Student: The target is the Activator of Hsp90 ATPase homologue 1/2-like C-terminal domain-containing protein from Amycolatopsis, possibly just one domain of it: MPHVLGDAWDFLVGRDGVQIWLGPGTELPREGGVSYETANGTTGKVDRFTPREAVRLTWRPKDWEHDSTVQLTVSAAGQKTVVKFEQDRLADADERAEQRAYWTDVIEHLTAALAER

The starting nanobody is: QVQLQESGGGLVQAGGSLRLSCAASGRTLSTLLMGWFRKAPGKEREFVAAIKLVGGTTYYADSVKGRFAFSRDNAKNTVYLQMNSLKPEDTAVYYCVAADLQRRRLVKPEDAAYWGQGTQVTVSS

Here is the predicted structure of the unmutated complex.
């Protein structure tokens, strides 16, 4: 992302960013152990929240038969910010490929939305 | 949100073919689950077919298996339903639909978050 880390982080964990990567109608909990549910039925619990560094949470969209773990991390690269989504506990290679495509699309949308600010 | 626009309906004789298309716009993802439902007079809306855009996995109702086939334009969020060997029983309004993000089912009308306006397919004997 062509933005400094503080601005990118504030966007990613704020309402506008959260509705893109986590889901609509929720605020991201800023504390470990706190549960969330999005308006479209994704549920989970924040495992760890480290400001300007990372958030790790469980992530189960509606109709999924299992939980997964998502970790969002940010790091500085000069005047830009590297944003990384990692997802664990996926069932098989097909699901891993699907989620790779999903997070690629999400990053593209996040980048476009931040650029419009 | 996602907007869906159908085209390709019309009148065809039994045994004929039509190709429906559906273009998706707005906030779309390569992981979108898209499909078709149809409504015939006096009947409930019924599932026809669905495709998972990533990977290209397709699903068909038993009544259309072997006669209908999906394809897509990878450069655009557009899917096509090729309908062959059409029967009078296929006469209906066909709706393009899409599931909400990350949903894995599109077999009941309530599974669809987005609906097109519909396109009429009429099969004469």
């Amino acid at each position: 992302m062509p933005h400094v880390l503080g601005d990118a982080w504030d966007f990613l964990v704020g309402r506008d960013g959260v509705q893109i990567w986590l889901g609509p109608g929720t605020e991201l909990p800023r504390e470990g152990g706190v549960s969330y549910e999005t308006a479209n039925g994704t549920t989970g619990k924040v495992d760890r929240f480290t400001p300007r560094e990372a958030v790790r949470l469980t992530w189960r969209p509606k109709d999924w038969e299992h939980d997964s773990t998502v970790q969002l991390t940010v790091s500085a690269a000069g005047q830009k910010t590297v944003v990384k989504f990692e997802q664990d506990r996926l069932a098989d290679a097909d699901e891993r490929a699907e989620q790779r495509a999903y997070w690629t699309d999400v990053i593209e949308h996040l980048t476009a939305a931040l650029a419009e600010r | 949100q996602v907007q869906l626009q159908e085209s390709g309906g019309g009148l065809v004789q039994a045994g004929g073919s039509l190709r429906l298309s559906c273009a998706a716009s707005g906030r779309t993802l390569s992981t979108l689950l898209m499909g078709w439902f149809r409504k015939a007079p006096g009947k409930e809306r019924e599932f026809v077919a669905a495709i998972k855009l990533v990977g290209g996995t397709t699903y068909y109702a038993d009544s259309v298996k072997g006669r209908f086939a999906f394809s897509r334009d990878n450069a655009k969020n557009t899917v096509y339903l090729q309908m062959n060997s059409l029967k009078p029983e296929d006469t209906a309004v066909y709706y393009c639909v899409a599931a909400d993000l990350q949903r894995r089912r599109l077999v009941k009308p309530e599974d669809a978050a987005y609906w097109g306006q519909g396109t009429q397919v009429t099969v004469s004997s």

Where do they meet?

Tutor: Numbering is sequential along each chain, with no antibody scheme. The nanobody's CDR1 and CDR2 loops lie against a target helix carrying E98, Y102, D105 and H109. Its arginine-rich CDR3 reaches target W59, E95 and the loop around D63, a mix of aromatic and acidic side chains. The structures are computed, so every effect on binding is a prediction rather than a measurement.

Student: The first step changes the nanobody's CDR2 with K52P. What happens?

Tutor: The design is far less likely to bind, by the model. K52 rests against target E98 and forms a salt bridge with it, while the variant has no reliable placement. Proline removes that charge and constrains the backbone, and either could matter.

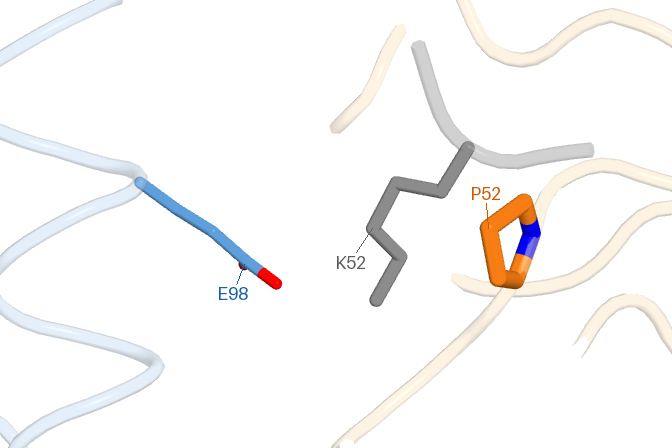
K52P is overlaid on the earlier pose near target E98, with the old side chain gray, the new one orange and the target blue. These views use one predicted model apiece and draw its polar contacts as dashes; the text counts only contacts that most of the models share.

Student: What about L101R, in CDR3?

Tutor: Predicted affinity increases. Leucine has no consistent partner, whereas arginine hydrogen-bonds to the backbone of target Q19 and I20, and both touches and hydrogen-bonds to target Y102. Its long reach and hydrogen-bond donors probably suit those backbone carbonyls. Elsewhere, binder T31 loses its contacts while L32, Q102 and R105 gain some. This becomes the baseline.

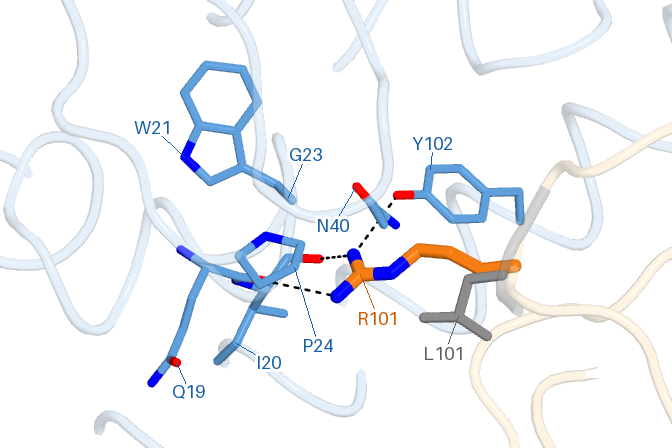
L101R is shown with target Q19, I20 and Y102.

Student: And V54T/R105P, in CDR2 and CDR3?

Tutor: Predicted binding is sharply reduced. In the baseline, V54 leans on target E98 and R105 on target D63, but the variant cannot be placed with confidence. Threonine adds polarity and proline may distort CDR3, though their effects cannot be separated.

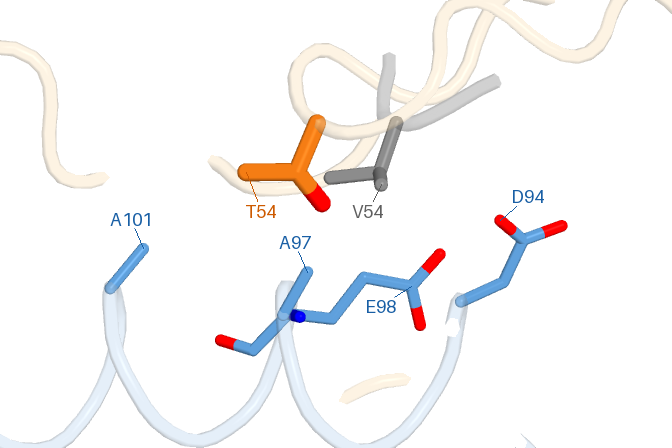
V54T appears beside target A97 and E98.

Student: How does D100Y fare in CDR3?

Tutor: It is computed to be strongly unfavorable. D100 hydrogen-bonds to target N40, and with tyrosine no convincing complex emerges. A bulky ring may not fit where the short carboxylate sits.

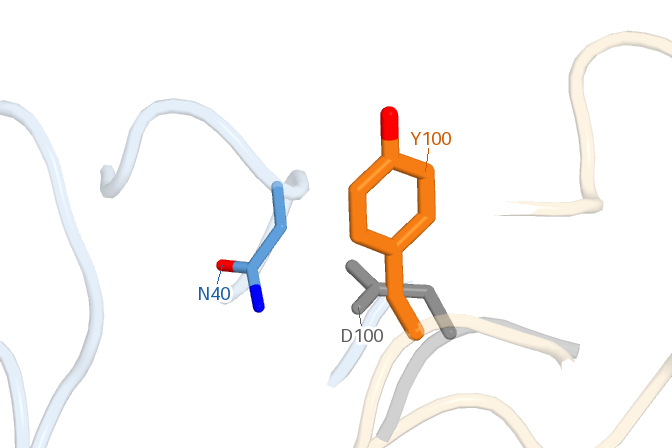
D100Y is shown near target N40.

Student: What does V54I do?

Tutor: Predicted binding is essentially unchanged, so the baseline keeps valine. The larger isoleucine touches target A97 as well as E98. Binder T28 gains a backbone hydrogen bond to target H109, while R101 loses its bond to target Y102, so the differences may cancel.

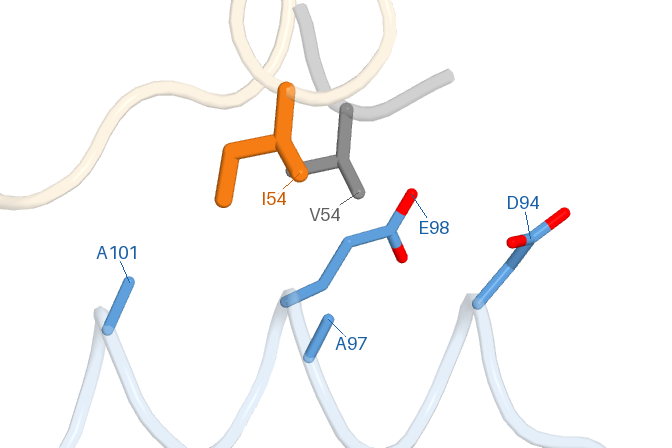
V54I is drawn with target A97 and E98.

Student: Next is R103K, in CDR3.

Tutor: Predicted affinity decreases steeply. R103 lies against target K62 and D63, forming a salt bridge with D63 despite the nearby positive K62. The lysine variant has no dependable pose. Since the charge is retained, arginine's flat, branched tip may matter, but the contacts don't explain so large a drop.

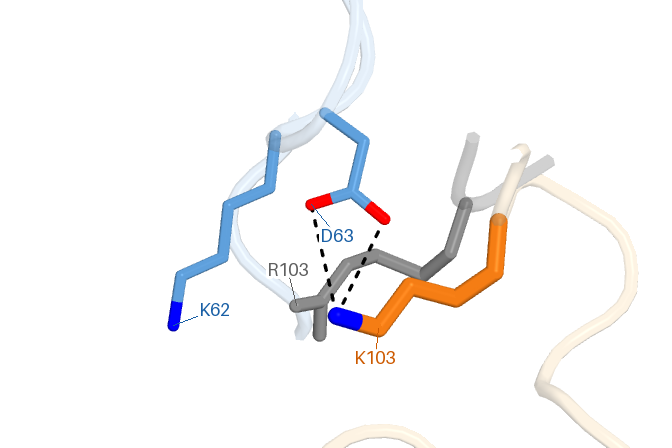
R103K appears with target K62 and D63.

Student: And R101T/R103D together?

Tutor: By the model, this pair is much less likely to bind, and its position on the target is uncertain. Threonine is probably too short to reach the backbone of target Q19 and I20, and aspartate would face target D63 with a like charge. Neither change can be blamed alone.

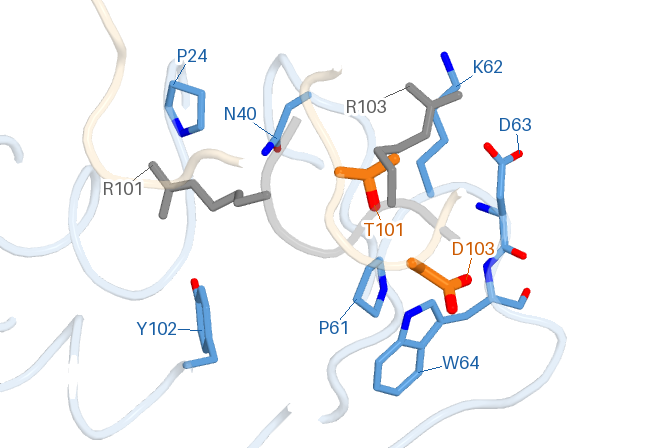
R101T/R103D is shown among target K62, D63 and Y102.

Student: Back in CDR2, what about K52G?

Tutor: It is predicted to bind far more weakly, with no trustworthy pose. Flexible glycine and rigid proline both give up the salt bridge to target E98, which suggests that the missing lysine side chain is the shared problem.

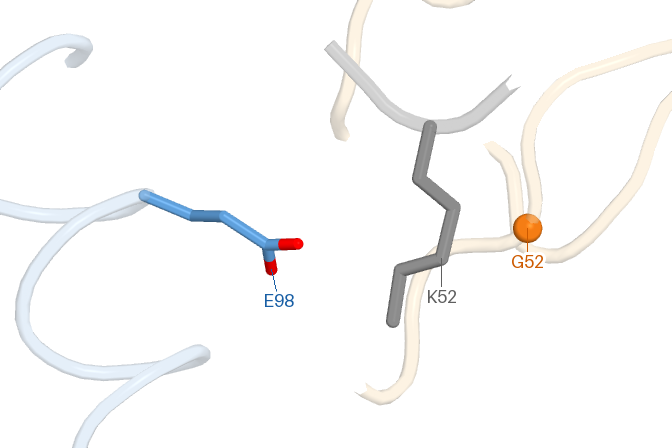
K52G is overlaid on the earlier pose beside target E98.

Student: What comes of Q102S/R103A, in CDR3?

Tutor: Predicted binding is reduced. Binder Q102 nestles against target W59, P61 and Y102 and hydrogen-bonds to W64 and Q99, whereas serine keeps only the P61 contact. Alanine loses arginine's hold on target K62 and D63. Both shortenings may contribute. The drop is smaller than with R103K, so that result is hard to attribute simply to losing arginine.

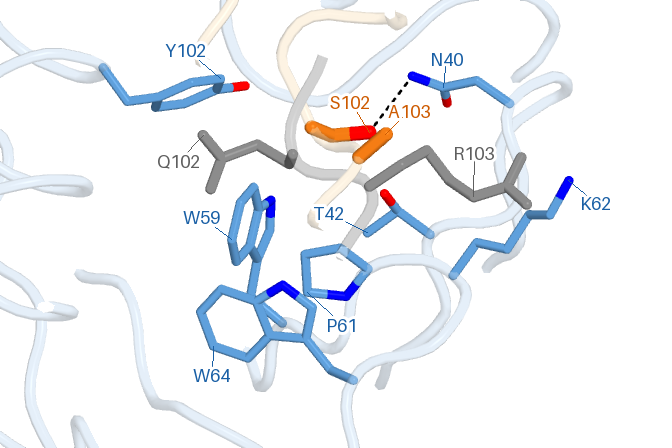
Q102S/R103A is drawn with target W59, P61, K62, W64 and Y102.

Student: And Q102N by itself?

Tutor: This design is predicted to bind more tightly and becomes the baseline, alongside L101R. Asparagine keeps the packing against target W59, P61 and Y102 and the backbone hydrogen bond with W64, but drops the bond to Q99. Binder R105 gains a salt bridge to target D63 and V54 reaches target A97, while R101 loses its hydrogen bond to target Y102. The shorter amide may let the loop settle better, though the contacts give no clear cause.

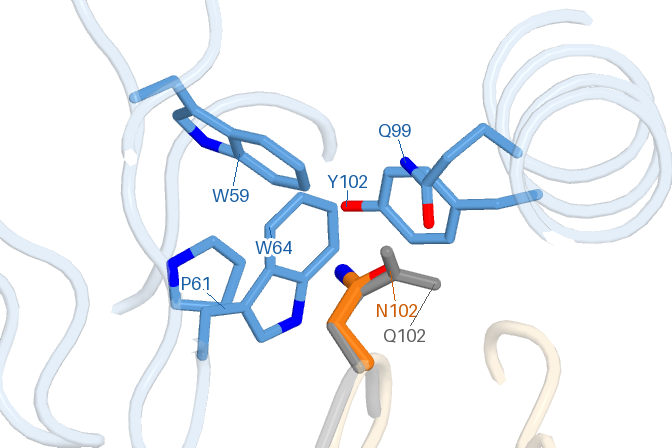
Q102N appears among target W59, P61, W64, Q99 and Y102.

Student: What does D100Y do on this baseline?

Tutor: Predicted affinity again decreases greatly. Aspartate still hydrogen-bonds to target N40, and the tyrosine variant again lacks a credible pose. The preference holds with either amide at binder position 102.

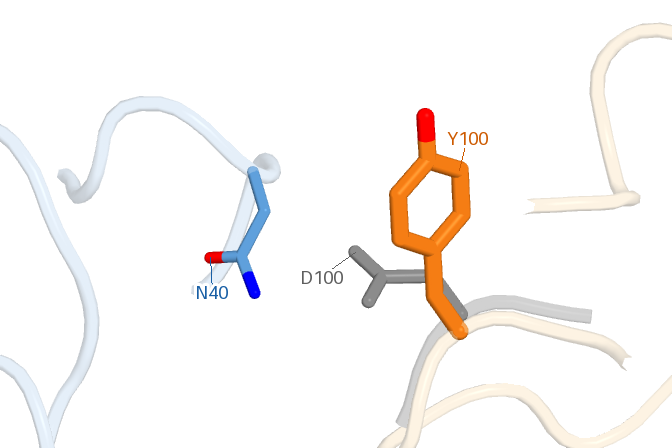
D100Y is drawn beside target N40.

Student: How about N102E?

Tutor: That change is computed to be highly unfavorable. Glutamate keeps asparagine's contacts and even adds a hydrogen bond to target N40, so its own contacts don't explain the result. Binder R105 does lose its salt bridge to target D63. One possibility is that burying a charge among the target's rings costs more than a hydrogen bond repays.

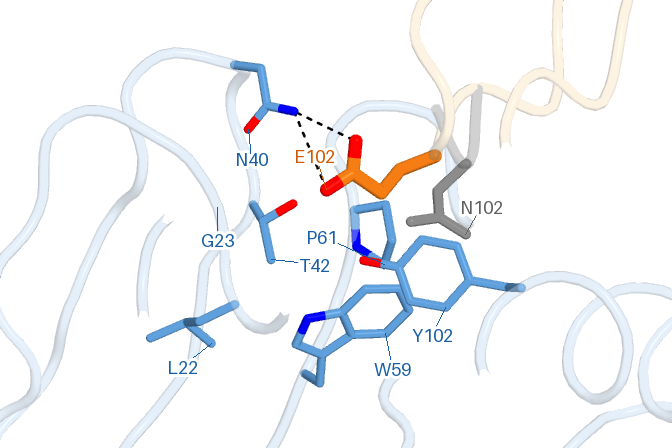
N102E is shown with target N40, W59, P61 and Y102.

Student: Further along CDR3, what about R104M?

Tutor: The variant is predicted to bind more weakly. Methionine preserves arginine's packing against target W64 and E95 but cannot form the salt bridge to E95. The charge seems to matter, since new hydrogen bonds from binder R101 and N102 don't make up the loss.

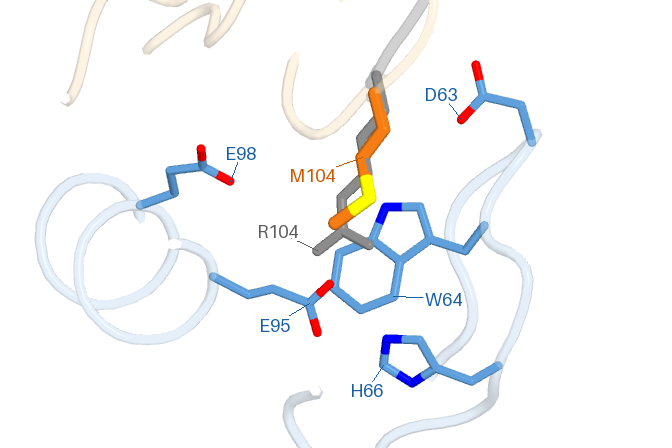
R104M appears near target W64, E95 and E98.

Student: And K52R?

Tutor: Predicted binding is about the same, and lysine stays. Arginine maintains the salt bridge to target E98. Taken with proline and glycine, this suggests that the position needs a positive charge and accepts either shape.

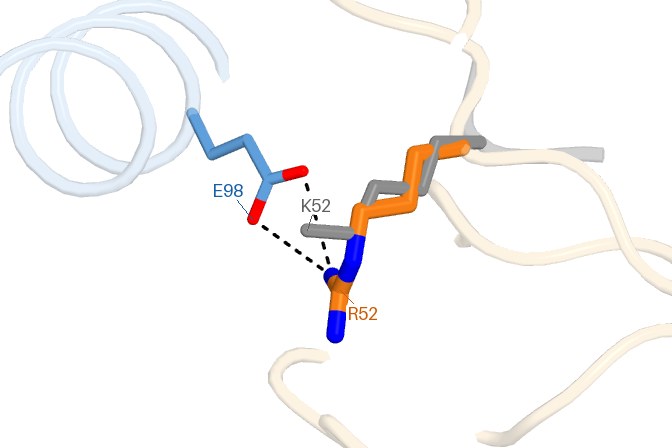
K52R is drawn with target E98.

Student: What happens with L29I/L32N, in CDR1?

Tutor: Predicted binding is improved, and both changes join the baseline. Leucine 29 touches target D105, V106 and H109, while isoleucine trades D105 for Y102. L32 rests on target E98, which asparagine only grazes. Binder R104 gains a backbone hydrogen bond to target D63 as R105 loses its salt bridge there. Isoleucine's branching may fit the helix better, but neither change is isolated.

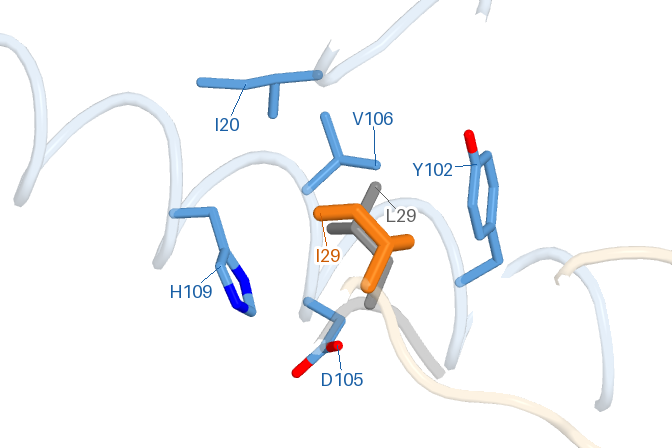
L29I is shown with target Y102, D105, V106 and H109.

Student: Which design is best overall?

Tutor: The one carrying L29I/L32N/L101R/Q102N. By the model, it is far more likely to bind than the starting nanobody, and its interface is predicted with confidence. Its sequence is: QVQLQESGGGLVQAGGSLRLSCAASGRTISTNLMGWFRKAPGKEREFVAAIKLVGGTTYYADSVKGRFAFSRDNAKNTVYLQMNSLKPEDTAVYYCVAADRNRRRLVKPEDAAYWGQGTQVTVSS

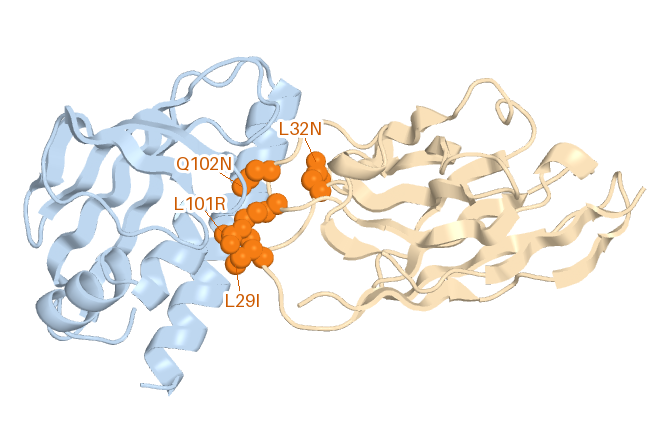
The whole complex shows the target in pale blue, the nanobody in pale orange and the changed side chains as orange spheres.

Student: So what does this target want from a binder?

Tutor: The predictions favor positive side chains facing its acidic residues: lysine or arginine at binder position 52 for target E98, arginine at 103 for target D63, and arginine at 104 for target E95 and E98. They also favor arginine at 101 to reach the target backbone, aspartate at 100 for target N40, and a neutral amide at 102, preferably asparagine, against the target's rings.

Along the target helix, binder S30 hydrogen-bonds to target D105, valine or isoleucine serves at binder position 54, and I29 with N32 is favored as a pair. The predictions argue against removing the charge at binder positions 52 or 104, and against tyrosine at 100, glutamate at 102 or lysine at 103.